The site on this DUF6573 family protein from Ralstonia pickettii posed a problem of mixed chemistry: a binder had to cover a long stretch of aliphatic and aromatic side chains while accommodating the arginines, lysine and glutamates around it. Nothing here was tested at the bench; the structures and all effects on binding are a model's predictions.

Target sequence: MQGDLFPKEFRQSVETTLCVGESRAKQIADRVLVPVSEALSRECAFKVPVALSSAAWEECVEWAEATTQEALWGVLFAALGAIRGMDRKTDSADFEVQRVASAEASASPVRLKVIVGPGDKREPVLTIYLADEV

Starting minibinder, 89 residues: MEEKKEKKEEKEEEKAEKELEEKVEKAIKEGKSPMEIIQIIIDAQSRPALLRRIRYLRKLGYSKEEIIKQAKKYFPDLLEEVLEELEKQ

Predicted starting complex, target first:
Amino acid sequence: MQGDLFPKEFRQSVETTLCVGESRAKQIADRVLVPVSEALSRECAFKVPVALSSAAWEECVEWAEATTQEALWGVLFAALGAIRGMDRKTDSADFEVQRVASAEASASPVRLKVIVGPGDKREPVLTIYLADEV
Amino acid sequence: MEEKKEKKEEKEEEKAEKELEEKVEKAIKEGKSPMEIIQIIIDAQSRPALLRRIRYLRKLGYSKEEIIKQAKKYFPDLLEEVLEELEKQ
């Protein structure tokens, strides 16, 4: 029943752009994508699986001297806001987060893109990339 | 800590999930795009998460002006609720 809620065109939008012969499960196993835990994604108002590309994870989450969870929440809430405010004709939204490189340096913006597409079972999933990555 | 309170919250959550599923089903029948459907899901569930995040940002020392700027950029339809939350100082 859940598959019937997300029509066929939903799948084709992502298949042509992102999955070059690799399943999402394989991309996660190979650390091309880093999945967000189900508990955290639900806490941030997502009801669909969410993952970050490894590059986005490294730039926005792993760099943090604070807890990685706080940095990840920042990314997810920025994505949440971007999705809520975007033009409804597209499958993606651009947004920014602030990355603090050191206590002495000013914050540096990182541009990101969140894309909706089908997962391996045709369920809707969200993936967050560096904007220049896609 | 009360079992009654937890059960009431579970029932309200189940009702909200059913209402969301009906809303999503209607949107699919109307031919909404995949992202529009995701927006419907997020809109139904984002308000309490946003308000909790705002309280957390204030604890971290973010200024009211900075929070308002982000709210205008990303959550323009919730701006009045953000302003009300910030005034509860």

The starting binder worked mainly through helix 2, whose M35, I38 and I42 lay against a nonpolar target surface including V48, L80, I83 and V116. Binder D43 and D77 formed salt bridges with target R84, and binder F75, in a loop, rested on target L80, G81 and R84.

## Variant 1: R53Y

Binder R53, on helix 2, lay against target F77. Replacing it with tyrosine was predicted to boost binding, and this variant became the current lead. The new ring met both W73 and F77 of the target, while binder A49, R52 and L60 picked up target C44, E43 and E70, respectively. A flat, fairly rigid phenol probably suited the aromatic pair better than a flexible, charged chain.

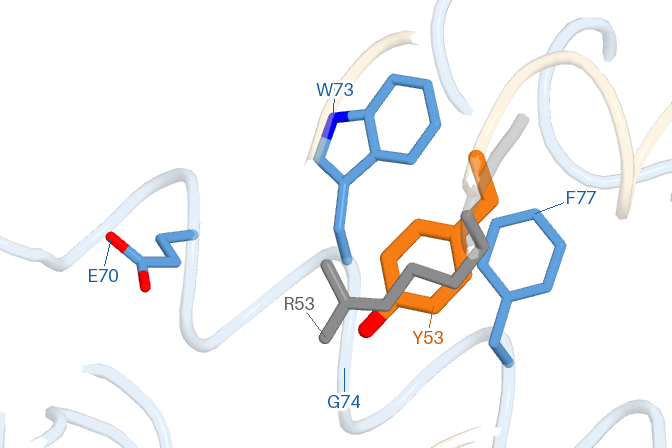
R53Y beside target E70, W73, G74 and F77, with the old side chain gray, the new one orange and target residues blue. In every panel, a dashed line is a polar contact in that particular model; the discussion ignores those that don't recur across predictions.

## Variant 2: K73L

On helix 3, binder K73 only grazed target E96, V97 and Q98. Leucine in its place left predicted binding about the same, and the mutation was not kept. It found no lasting partner, suggesting that this peripheral position offered a nonpolar side chain little to bury against.

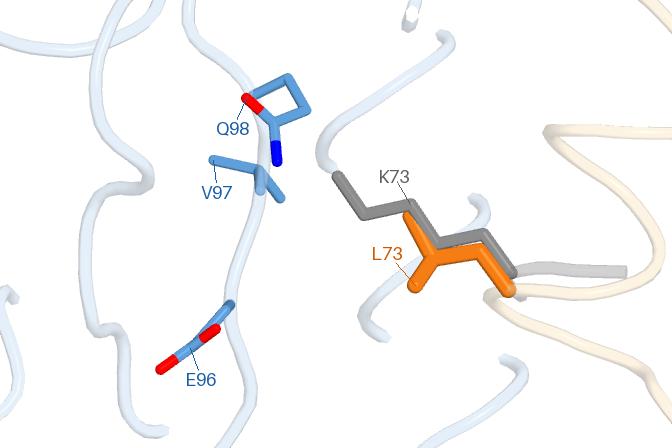
K73L near target E96, V97 and Q98.

## Variant 3: Y53I

Isoleucine replaced binder Y53, which had rested on target W73 and F77. This was predicted to diminish binding, so tyrosine stayed. Isoleucine still touched both rings and also reached target C44, but binder R52 lost its salt bridge to target E43, and binder Y62 its hydrogen bond to target E70. Hydrophobicity alone seemed insufficient; a short, branched side chain may have seated the helix differently.

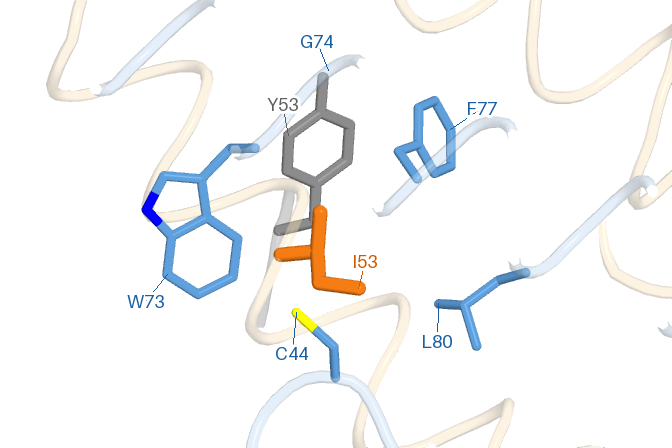
Y53I among target C44, W73, F77 and L80.

## Variant 4: Y53W

The same binder tyrosine, against target W73 and F77, was exchanged for tryptophan. Modelled binding diminished, and the current lead stood. The indole kept both aromatic partners, but the bridge from binder R52 to target E43 disappeared, as did the contact of binder F75 with target G81. The larger ring may have been hard to fit without disturbing other parts of the interface.

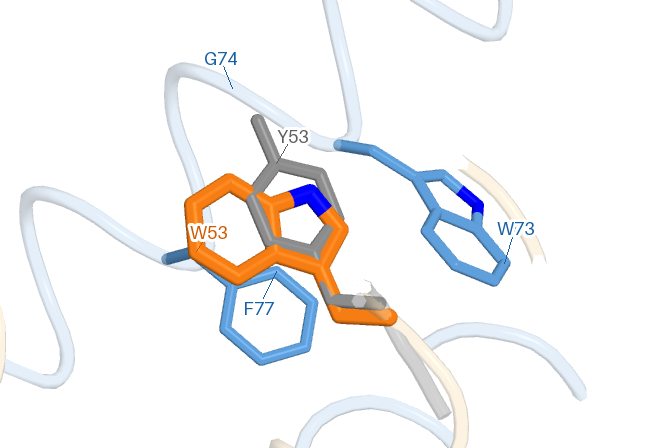
Y53W beside target W73, G74 and F77.

## Variant 5: K73Q

Glutamine was tried in place of binder K73, at the fringe of target E96, V97 and Q98. The prediction hardly moved, and lysine remained. Glutamine merely brushed target Q98. Taken with the leucine result, this suggested that the positive charge here contributed little.

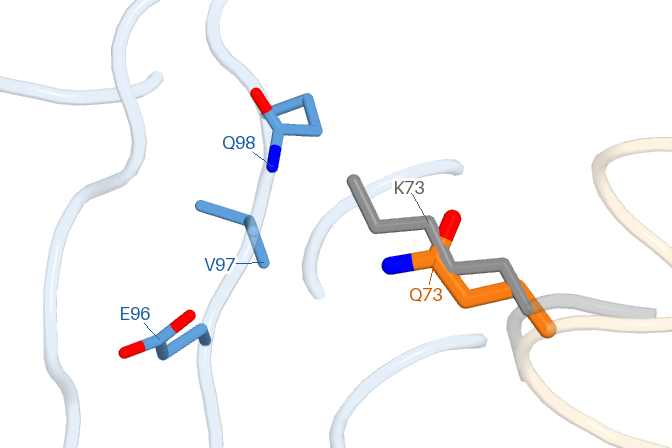
K73Q near target E96, V97 and Q98.

## Variant 6: E17A

Binder E17, on helix 1, made only glancing contact with target R42 and was trimmed to alanine. Binding was predicted to hold steady, and the current lead was retained. Alanine had no persistent target contact. The salt bridge from binder R52 to target E43 vanished here too, so its loss alone probably did not explain the results at binder position 53.

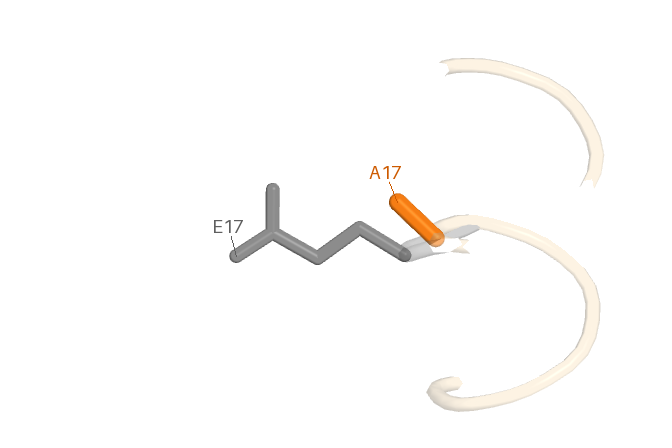
E17A, with the old binder laid onto the new pose and no target residue near enough to draw.

## Variant 7: E17Q

Changing binder E17 to glutamine removed the charge near target R42 while preserving the side chain's length. Computed binding was essentially unchanged, so glutamate stayed. The amide did form a hydrogen bond to target K47, but such a bond at an interface's edge may do little more than replace one to water.

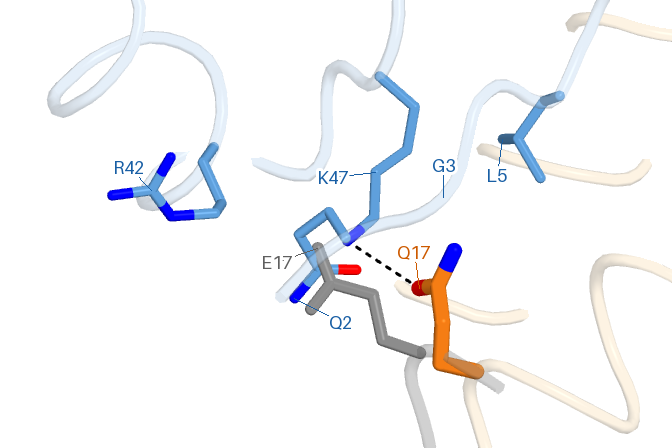
E17Q with target Q2, G3, L5, R42 and K47.

## Variant 8: A49P

Binder A49, within helix 2, was tucked against target C44, A45 and F77. Proline there was predicted to diminish binding sharply and was discarded. It retained only target C44, and binder Y53 and Y62 lost their packing on target W73 and hydrogen bond to target E70, respectively. Proline lacks the backbone NH that helical hydrogen bonding needs, so it likely distorted the main binding helix.

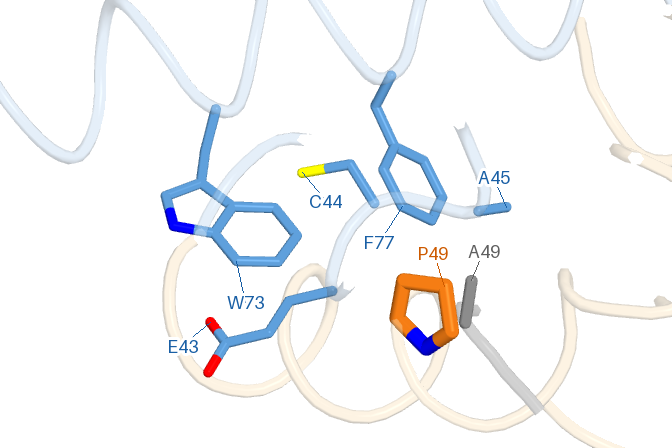
A49P beside target E43, C44, A45, W73 and F77.

## Variant 9: I38F

Phenylalanine replaced binder I38, a helix 2 residue seated on target V48 and V116. The model predicted diminished binding, and isoleucine was kept. The ring reached further, adding target F46, I83 and L126. However, binder D43 lost its salt bridge to target R84, binder Q39 its hydrogen bond to the backbone of target M86, and binder E36 its contact with target R88. The extra bulk plausibly propped the helix away from these partners.

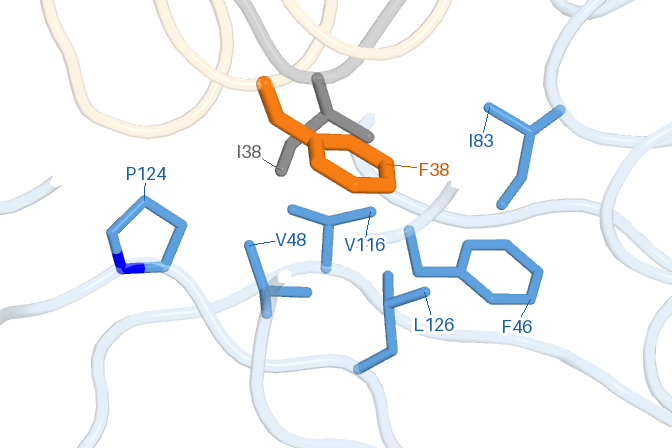
I38F among target F46, V48, I83, V116 and L126.

## Variant 10: E17D, Y62K and Y74G

Three binder residues changed together: E17, which skimmed target R42; loop residue Y62, which lay on and hydrogen-bonded to target E70; and Y74 of helix 3, which touched target A78. Predicted binding stayed level, and the set was not adopted. Binder D17 grazed target K47, binder K62 formed a salt bridge with target E70, and binder G74 sat loosely by target F77, G81 and R84. Either both tyrosines were dispensable or gains and losses cancelled.

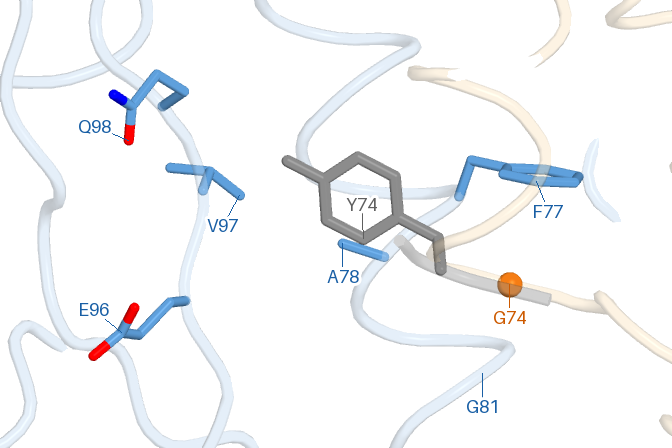
Y74G with target F77, A78, G81 and E96.

## Variant 11: I28F

Binder I28, on helix 1, contacted P7 and F10 near the target's N terminus. Phenylalanine at this position was predicted to boost binding, and it joined Y53 in the current lead. The ring kept only target F10. Binder I38 gained target P124, while binder P34, E36 and I37 let go of target F10, R88 and F6, respectively. These contacts did not clearly explain the gain, though helix 2 may have settled differently.

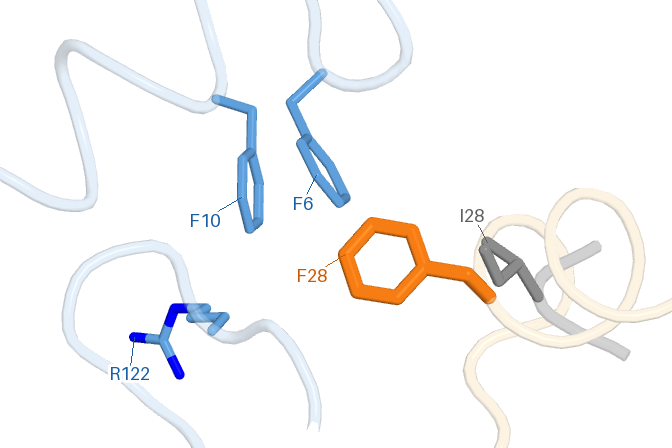
I28F near target F6, F10 and R122, with the old binder laid onto the new pose.

## Variant 12: Y53R

Binder Y53, still against target W73 and F77, was returned to arginine. The reversion diminished predicted binding and was dropped. This time arginine touched both rings, although binder Y56 lost its packing against target E70 and binder Y74 its bond to the backbone of target E96. Tyrosine's advantage therefore seemed to lie in how it fitted the aromatic pair, since every residue tried here could reach both.

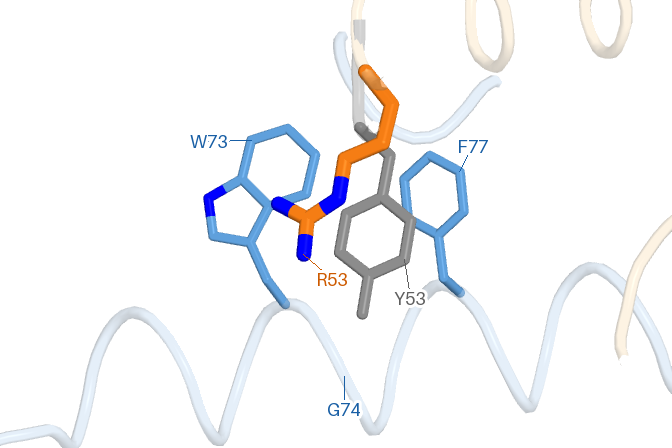
Y53R beside target W73, G74 and F77.

## Variant 13: Y56F

On helix 2, binder Y56 lay against target E70 and W73 and hydrogen-bonded to the backbone of that glutamate. Removing its hydroxyl made no appreciable difference to modelled binding, and the current lead was unchanged. Phenylalanine gave up the hydrogen bond, kept both packing partners and added target Q69. The hydroxyl appeared to be expendable.

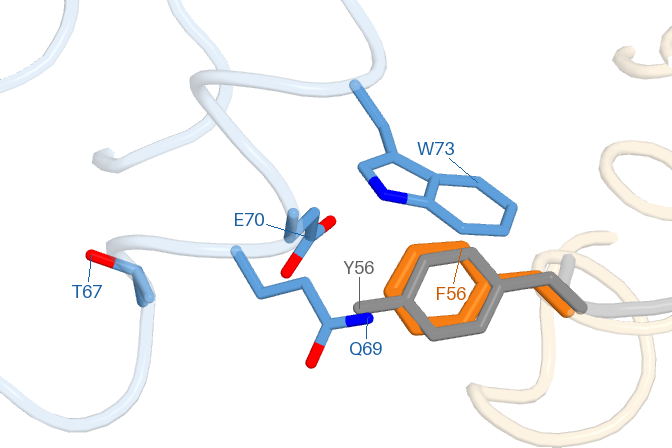
Y56F with target T67, Q69, E70 and W73.

## Variant 14: A49I, Y74G and L78I

This variant altered binder A49, against target C44, A45 and F77; binder Y74, which touched target A78 and bonded to the backbone of target E96; and binder loop residue L78, against target R84. Together the mutations were predicted to leave binding much as it was, and the set was passed over.

Binder I49 contacted target A45, F46, F77 and L80, the backbone of binder G74 hydrogen-bonded to target R84, and binder I78 had no stable partner. A larger nonpolar residue thus seemed tolerable at position 49, at least in this company.

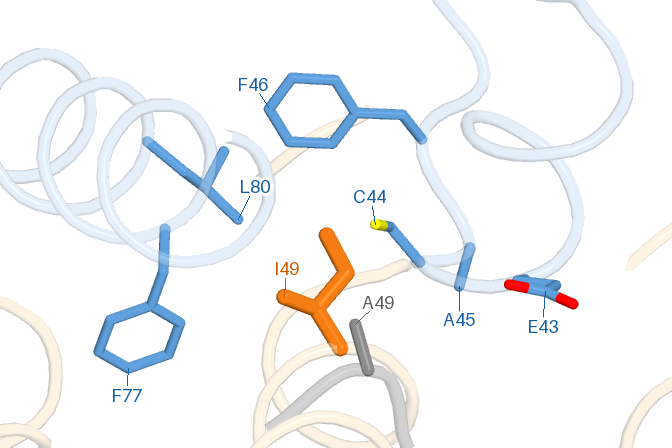
A49I among target C44, A45, F46, F77 and L80.

## Variant 15: P34N, Y56F and Y74G

Binder P34, at the start of helix 2, rested on target G117, P118 and P124. It was mutated along with binder Y56, which lay on target E70 and W73, and binder Y74, which engaged target A78 and E96. The combination was predicted to boost binding, and all three mutations entered the current lead.

Binder N34 hydrogen-bonded to the backbone of target G117 while staying against target P124. Binder F56 kept its two packing partners, and the backbone of binder G74 bonded to target R84. Asparagine was a tempting explanation, since the other mutations had appeared in neutral variants, but it was never tried alone and the gain could be assigned only to the set.

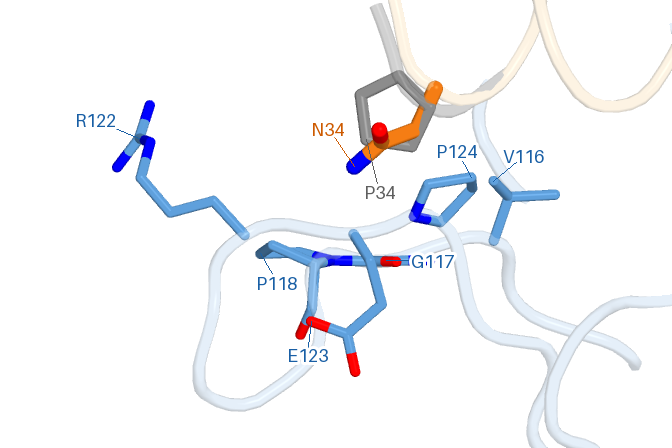
P34N beside target G117, P118, R122 and P124.

## Variant 16: A49Q

Glutamine replaced binder A49, which now touched target C44 and A45. Binding was expected to diminish as a result, so alanine stayed. Glutamine hydrogen-bonded to the backbone of target A45 and reached target L80, but binder E17 lost a salt bridge to target R42, and binder L20 and I41 came away from target K47 and F46, respectively. Given the apparent tolerance of isoleucine, the likelier difficulty was fitting a long polar side chain into a largely nonpolar spot.

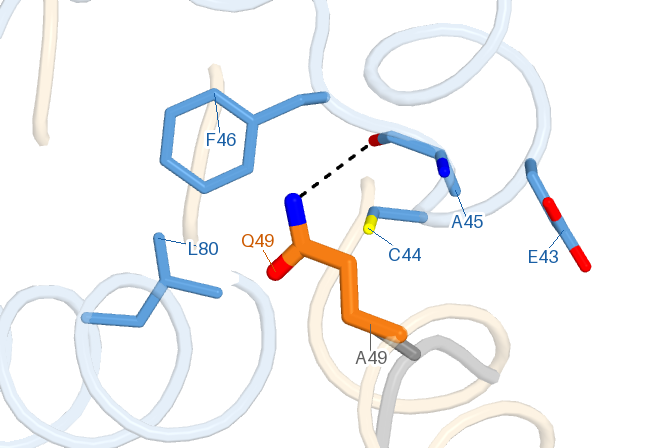
A49Q among target E43, C44, A45, F46 and L80.

## Variant 17: K5F, F28I and A49Q

Two helix 1 mutations accompanied A49Q here. Binder K5 had no regular target contact, binder F28 by now only skirted target R122, and binder A49 sat on target C44 and A45. The prediction was for diminished binding, and none of the mutations was retained. Neither F5 nor I28 of the binder engaged the target steadily, while Q49 repeated its contacts with target A45 and L80. Glutamine alone had been unfavorable and could account for the result, leaving the effects of the other two unresolved.

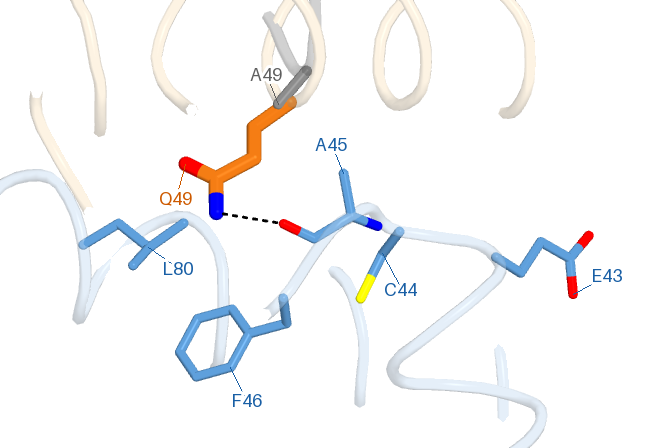
A49Q with target C44, A45, F46 and L80.

## Variant 18: E17D, L60Y and F75N

In the current lead, binder E17 formed salt bridges with target R42 and K47, binder L60 touched target E70, and binder F75 covered target F77, L80, G81 and R84. Mutating all three was predicted to diminish binding greatly, and the variant was rejected.

Binder D17 kept only the bridge to target K47, and binder Y60 remained on target E70, from which binder Y62 disengaged. Binder N75 scarcely reached target R84. Stripping the phenyl ring from a broad nonpolar patch was a plausible main cause, although no variant isolated it.

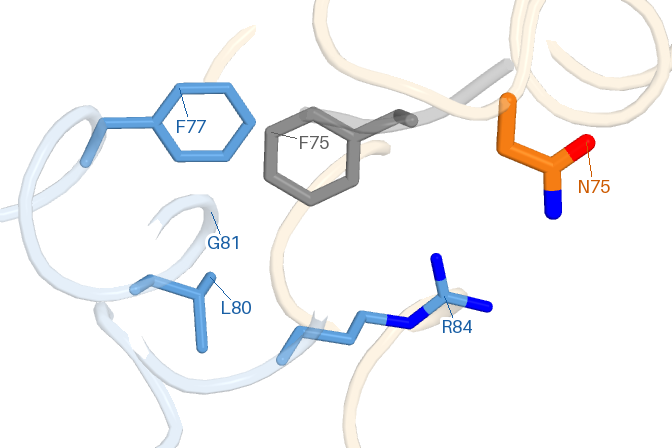
F75N beside target F77, L80, G81 and R84.

## The resulting design

The best design was variant 15, carrying I28F, P34N, R53Y, Y56F and Y74G. Together these were predicted to boost binding far beyond that of the starting binder, and the interface was modelled with confidence.

Final sequence: MEEKKEKKEEKEEEKAEKELEEKVEKAFKEGKSNMEIIQIIIDAQSRPALLRYIRFLRKLGYSKEEIIKQAKKGFPDLLEEVLEELEKQ

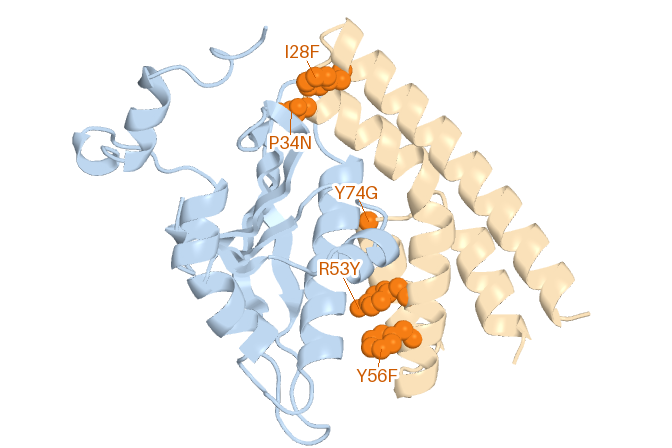
The whole final complex, with the target pale blue, the binder pale orange and side chains that differ from the start as orange spheres.

## What this target wants from a binder

The predictions favored an unbroken helix with a nonpolar face. Binder M35, I37, I38, I41 and I42 covered the target surface that includes F46, V48, L80, I83, V116 and P124, and isoleucine suited position 38 better than phenylalanine. Further along, they favored a small alanine at binder position 49 against target C44 and A45, and tyrosine at 53 against target W73 and F77. Either phenylalanine or tyrosine served at binder position 56. Off this helix, binder F75 appeared worth preserving, and phenylalanine was preferred at 28 for reasons the contacts left unclear.

Polar groups bordered this face in the final model. Target R84 was held by binder S46, D77 and the backbone of G74, target E43 by binder R52, and target E70 by binder Y62. Binder N34 and Q39 hydrogen-bonded to the target backbone, with N34 favored as part of a set with F56 and G74. Binder positions 17 and 73 were indifferent to the single mutations tried.

The predictions argued against proline or glutamine at binder position 49, an aromatic ring's bulk at 38, and arginine, isoleucine or tryptophan at 53, and probably against a small polar residue at 75. Several disfavored side chains touched more of the target than those they replaced, so a new contact was best judged by what happened along the rest of the helix.